The target is Transcription regulator PadR N-terminal domain-containing protein.

Target sequence: MTEAGPLHDLTAFQRDLLVVTAKNDGAKGLRLKAELEDLYGEEVNHGRLYPNLDTLVQKGLISKSERDKRTNEYRVTARGRRELSHHIRWLIAADDEVEA

Starting nanobody, numbered sequentially along the chain: QVKLEESGGGLVQAGRSLRLSCAASEHLSNNYVLGWFRQAPGKERESVAVIIGNGGFTSYADSVKGRFTISRDNAKKTLYLQMNSLKPEDTAVYYCAALDLFRRLRPSWGQGTQVTVSS

All structures and outcomes here are computed, not measured, with each effect judged by comparing predicted interfaces.

## Step 1: Larger side chains

What do Asn31Tyr in CDR1, Gly56Glu in CDR2 and Leu99Trp in CDR3 do together?

Prediction: The modelled interface deteriorates, so the starting design remains the running best. Tyr31 gains hydrogen bonds to target Asn24 and Glu35, Glu56 meets target Lys23, and Trp99 keeps leucine's partners. However, binder Asn30 loses its backbone hydrogen bond to Lys23, and no single mutation can be blamed.

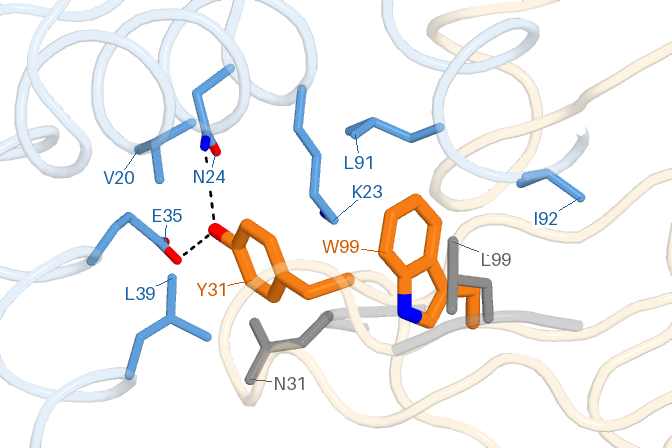
Asn31Tyr and Leu99Trp, old side chains in gray and new in orange, near target Lys23, Asn24, Glu35 and Ile92 in blue. Only one of the repeated predictions is pictured each time, with dashes for its possible hydrogen bonds; a bond that most other predictions lack is treated as absent in the text.

## Step 2: Along CDR3

How does CDR3 respond to Ala97Met, Phe102Val and Arg104Ile?

Prediction: The calculation strongly disfavors them, and they are dropped. Phe102 originally lies against target Asp16, Val19 and Leu39. Valine may be too short to cover that patch, but the variant cannot be placed reliably, so its contacts are unknown.

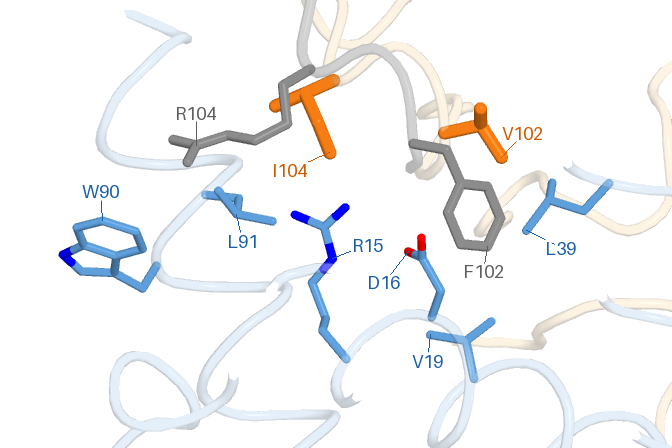
Phe102Val and Arg104Ile with target Asp16, Val19 and Leu39.

## Step 3: A methyl group

Does Gly56Ala in CDR2 make a difference?

Prediction: It is essentially neutral and is not kept. Glycine only grazes target Ala22 and Lys23, while alanine rests against Lys23. There seems to be room for a methyl group, but little reward.

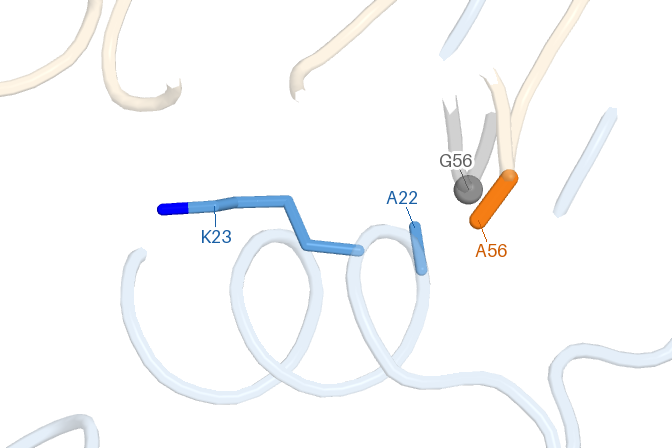
Gly56Ala beside target Ala22 and Lys23.

## Step 4: Ring to amide

What happens when Phe57Gln makes CDR2 more polar?

Prediction: The design is less likely to bind, by the model, so Phe57 stays. Its ring touches target Ala22, Arg81 and Leu84. Glutamine loses Leu84, and binder Thr58 loses its backbone hydrogen bond to Arg81. The ring probably fits this partly hydrophobic surface better and steadies the neighboring backbone.

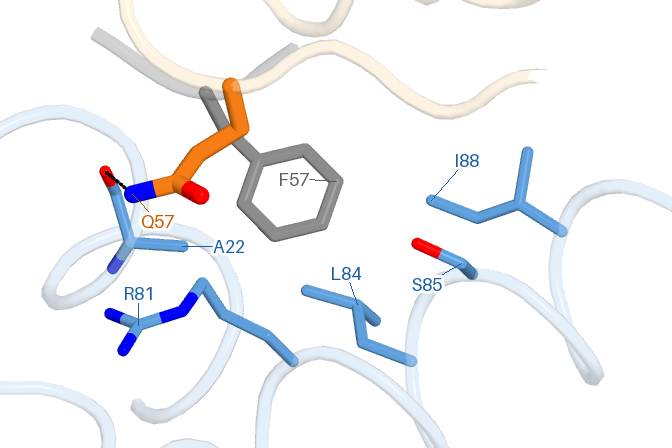
Phe57Gln among target Ala22, Arg81 and Leu84.

## Step 5: Proline to acid

What follows from Pro107Glu in CDR3?

Prediction: The modelled interface is about as good as before, and the running best is unchanged. Proline contacts target Ile92 and Asp95, whereas glutamate finds no lasting partner. Binder Arg106 now engages Ile92, perhaps compensating.

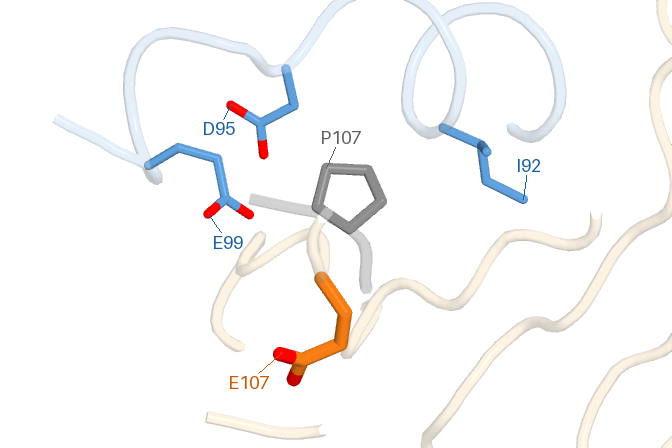
Pro107Glu near target Ile92, Asp95 and Glu99.

## Step 6: Aliphatic swaps

How do Val33Ala in CDR1, Ile52Leu in CDR2 and Leu99Val in CDR3 fare?

Prediction: The calculation favors this set, which becomes the running best. Each position sheds a target partner: Ala33 keeps Ile88 but leaves Ile92, Leu52 keeps Val19 and Lys23 but leaves Ile88, and Val99 keeps Ile92 but leaves Leu91. Binder Leu101 now reaches Ile88. Less bulk may let the loops settle against the helices, though the credit cannot be divided.

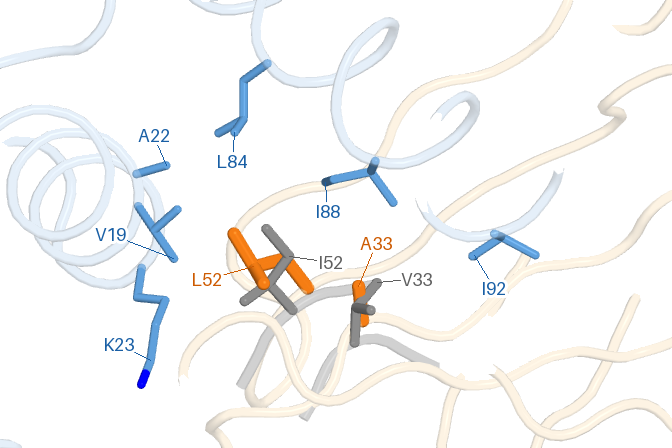
Ile52Leu and Val33Ala with target Val19, Lys23, Ile88 and Ile92.

## Step 7: Redistributing bulk

What if Val50Met in CDR2 joins Phe102Val and Arg104Trp in CDR3?

Prediction: The combination is deleterious and is discarded. Met50 adds target Ser85 and Trp104 reaches target Leu91, but Val102 retains only Leu39 of the target patch under phenylalanine. Binder Leu52 also leaves target Val19 and Lys23. These losses plausibly outweigh the gains.

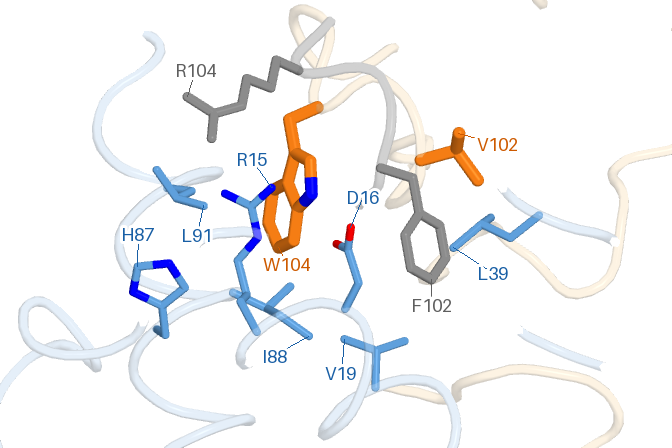
Phe102Val and Arg104Trp with target Val19, Leu39 and Leu91.

## Step 8: An unbranched chain

Does Leu101Met in CDR3 matter?

Prediction: The modelled interface improves, and Met101 enters the running best. It keeps leucine's contacts with target Val19 and Ile88 and adds Leu91. Binder Phe57 also reaches Ile88, and binder Arg106 forms a salt bridge with target Asp95. Methionine's longer, flexible chain probably follows the hydrophobic surface between the helices more closely.

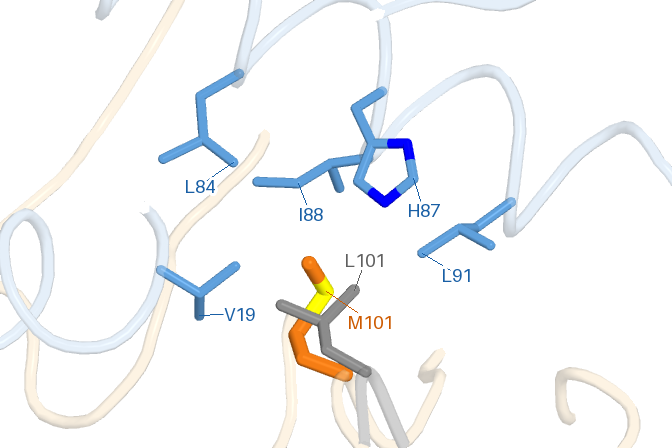
Leu101Met among target Val19, Ile88 and Leu91.

## Step 9: Leucine and tyrosines

What comes of Asn30Leu in CDR1, Phe57Tyr in CDR2 and Arg106Tyr in CDR3?

Prediction: Binding becomes less likely, by the model, and none is kept. Tyr57 gains hydrogen bonds to the target backbone at Arg81 and Ser85 but leaves Ile88. Position 30 loses its backbone hydrogen bond to target Lys23, and uncharged Tyr106 cannot maintain the salt bridge to target Asp95. Any of these losses could contribute.

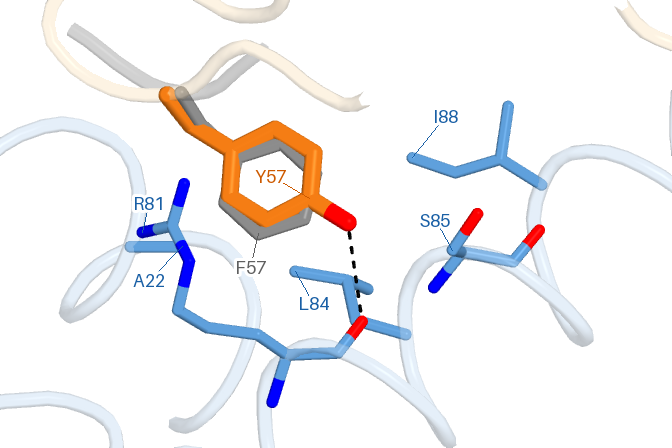
Phe57Tyr beside target Arg81, Ser85 and Ile88.

## Step 10: Position 56 revisited

Does Gly56Ala in CDR2 behave differently in the current running best?

Prediction: It is again about neutral, and glycine stays. Alanine contacts target Lys23 where glycine has no stable partner, and binder Asn54 gains a hydrogen bond to that lysine's backbone. These additions apparently count for little.

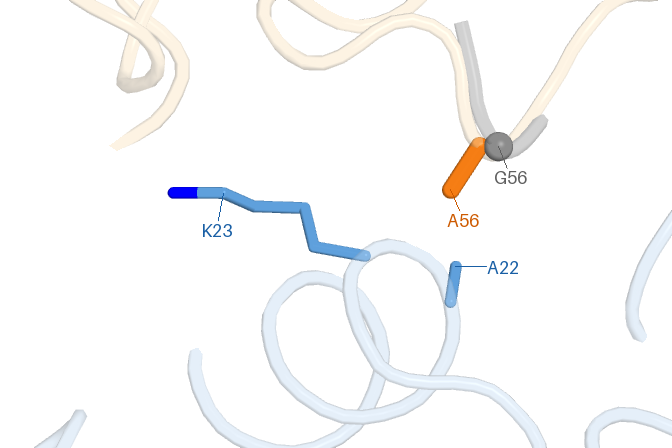
Gly56Ala with target Ala22 and Lys23.

## Step 11: Within CDR2

How do Leu52Ile, Phe57Tyr and Ser59Val act together?

Prediction: They are strongly deleterious and are set aside. Ile52 trades target Val19 for Ile88, while Tyr57 leaves Ile88 and bonds to the backbone of target Arg81. Val59 still touches target Ser85 but lacks the hydroxyl for serine's hydrogen bond. That loss may matter, although it is not tested alone.

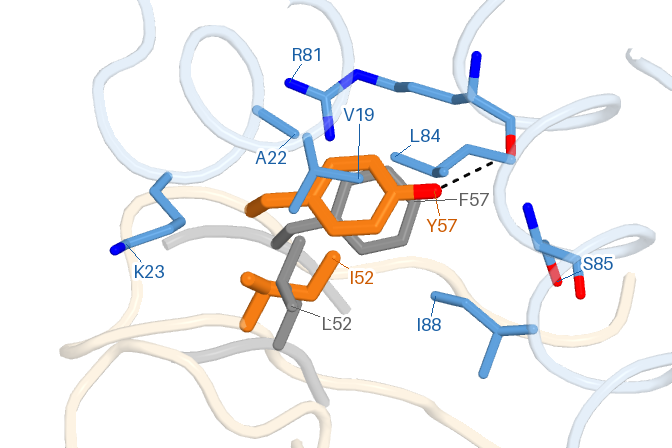
Phe57Tyr and Leu52Ile with target Val19, Arg81 and Ile88.

## Step 12: Hydrophobic shapes

What is the effect of Leu52Ile in CDR2 with Met101Ile and Phe102Trp in CDR3?

Prediction: The modelled interface deteriorates sharply, so the running best stands. Ile52 again trades target Val19 for Ile88, Ile101 loses target Ile88 and Leu91, and Trp102 loses target Val20. Binder Arg106's salt bridge also disappears. The side chains remain hydrophobic, which suggests that shape matters too.

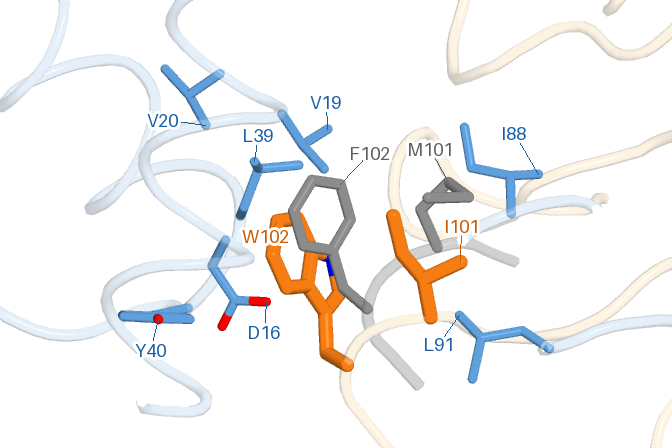
Phe102Trp and Met101Ile with target Val19, Val20, Ile88 and Leu91.

## Step 13: Large and small

What about Phe57Trp and Ser59Gly in CDR2, plus Pro107Ser in CDR3?

Prediction: This variant is far less likely to bind, by the model, and is dropped. Trp57 extends to target Ala22 and Ser85, and Ser107 bonds to the backbone of target Ile92. However, Gly59 loses the hydrogen bond to Ser85, and binder Arg106 loses its salt bridge. Wider coverage may not replace those polar links.

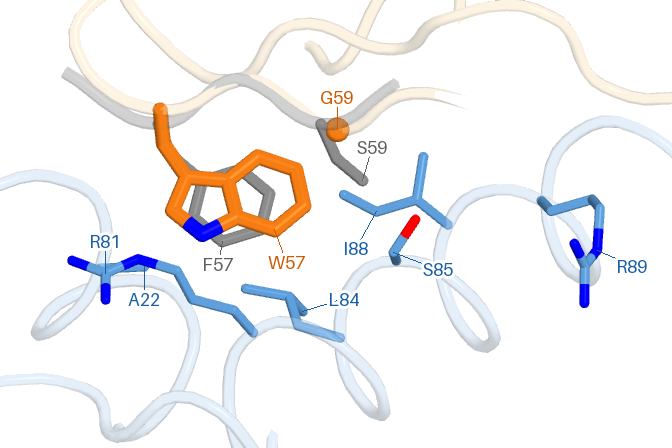
Phe57Trp and Ser59Gly near target Ala22, Arg81, Ser85 and Ile88.

## Step 14: Smaller side chains

Where do Ala33Gly in CDR1, Leu52Asn in CDR2 and Phe102Leu in CDR3 lead?

Prediction: The set is heavily disfavored by the calculation and is not adopted. Leu102 keeps phenylalanine's partners, but Gly33 only skims target Ile88, and polar Asn52 leaves target Val19 and Lys23. Backbone hydrogen bonds from binder Asn30 and Thr58 also vanish, suggesting a broader loosening.

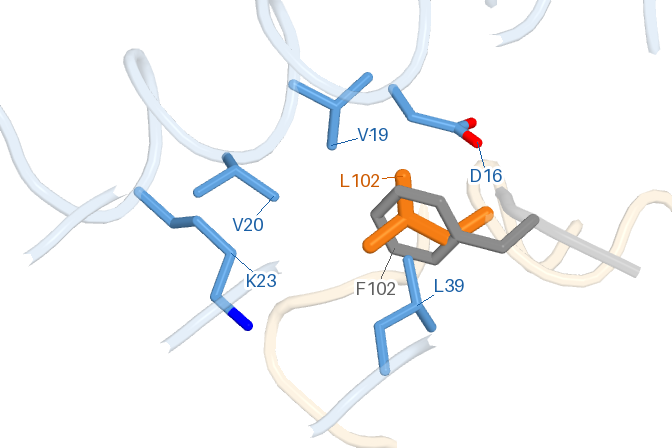
Phe102Leu against target Asp16, Val19, Val20 and Leu39.

## Step 15: Exchanging aromatics

What results from Phe57Thr in CDR2 with Ala97Leu and Phe102Arg in CDR3?

Prediction: The effect is severely deleterious, leaving the running best in place. The model finds no dependable arrangement for the complex, so new contacts cannot be read. Removing the rings that cover target Leu84, Ile88, Val19 and Leu39 is a plausible cause.

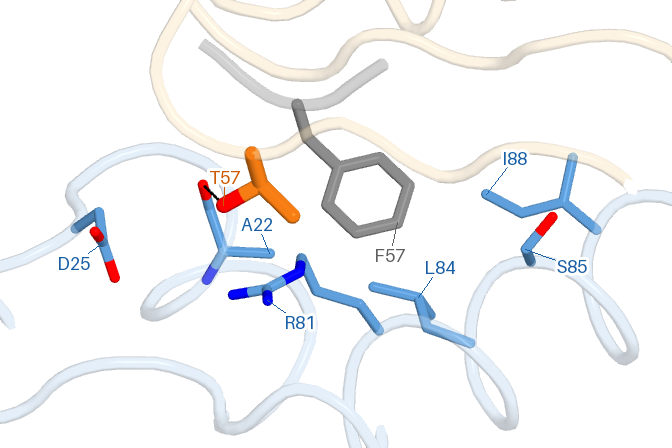
Phe57Thr with target Arg81, Leu84 and Ile88.

## Step 16: CDR1 and CDR3

How do Asn30Ser and Leu34Met in CDR1 combine with Asp100His in CDR3?

Prediction: Together they are beneficial and join the running best. Ser30 hydrogen-bonds to target Lys23, replacing asparagine's backbone bond. Positions 34 and 100 have no persistent target contact before or after, so the contacts do not explain the gain.

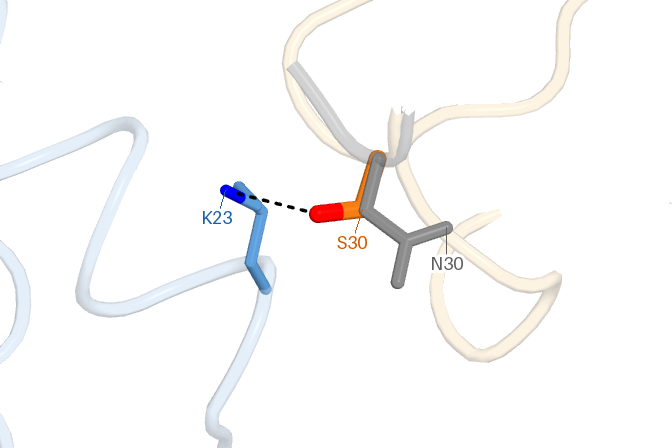
Asn30Ser beside target Lys23.

## Step 17: Rings and arginine

What do Asn31Tyr in CDR1, Leu52Phe in CDR2 and Pro107Arg in CDR3 bring?

Prediction: The calculation disfavors them, and they are not retained. Tyr31 exchanges a hydrogen bond to target Lys23 for one to Glu35, Phe52 adds target Ala22 and Ile88, and Arg107 bonds to the target backbone around Ile92. With so much added, the contacts offer no clear reason for the decline.

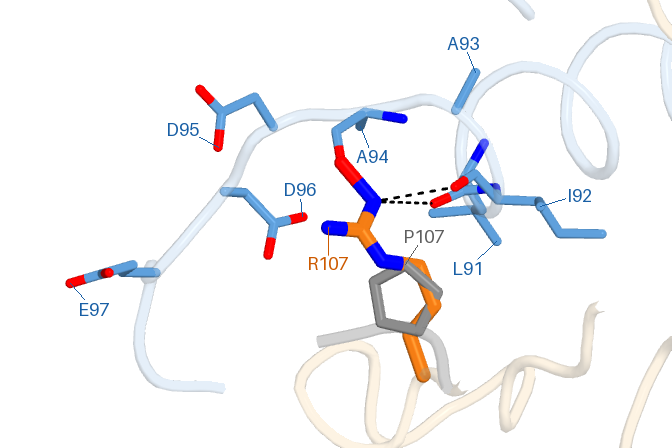
Pro107Arg near target Leu91, Ile92 and Ala94.

## The resulting design

The overall best carries Asn30Ser, Val33Ala, Leu34Met, Ile52Leu, Leu99Val, Asp100His and Leu101Met. By the model, it is far more likely to bind than the starting nanobody, and its interface is predicted with confidence.

Final sequence: QVKLEESGGGLVQAGRSLRLSCAASEHLSSNYAMGWFRQAPGKERESVAVILGNGGFTSYADSVKGRFTISRDNAKKTLYLQMNSLKPEDTAVYYCAAVHMFRRLRPSWGQGTQVTVSS

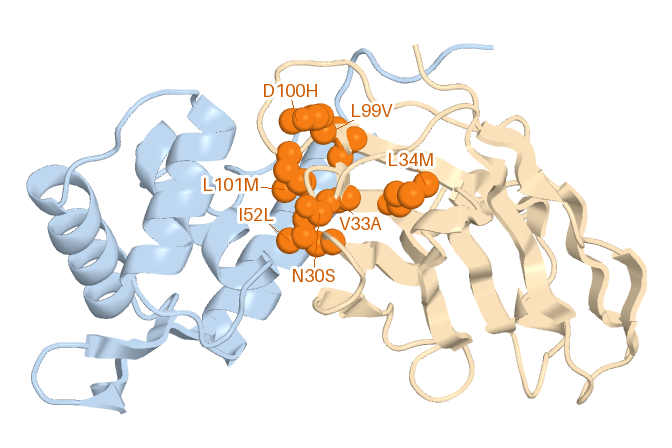
The final complex, with the target pale blue, the binder pale orange and side chains that differ from the start as orange spheres.

## What this target wants

The predictions favor a fitted hydrophobic surface over the target's helices, particularly Val19, Ile88, Leu91 and Ile92. The binder supplies it through compact Ala33 and Val99, aliphatic Val50 and Leu52, and flexible Met101, supported by framework Phe37 and Trp109. Binder Phe57 covers the region around target Leu84, and binder Phe102 the patch including target Val20 and Leu39. Single mutations support methionine over leucine at 101 and phenylalanine over glutamine at 57; the other preferences are less certain.

The favored design also keeps hydrogen bonds from binder Ser30 and Asn31 to target Lys23, from binder Thr58's backbone to target Arg81, and from binder Ser59 to target Ser85. The predictions argue against replacing binder Phe57, Ser59 or Phe102, since every variant that does so fares worse, usually with other mutations present. They also give no support to adding bulk merely to gain contacts.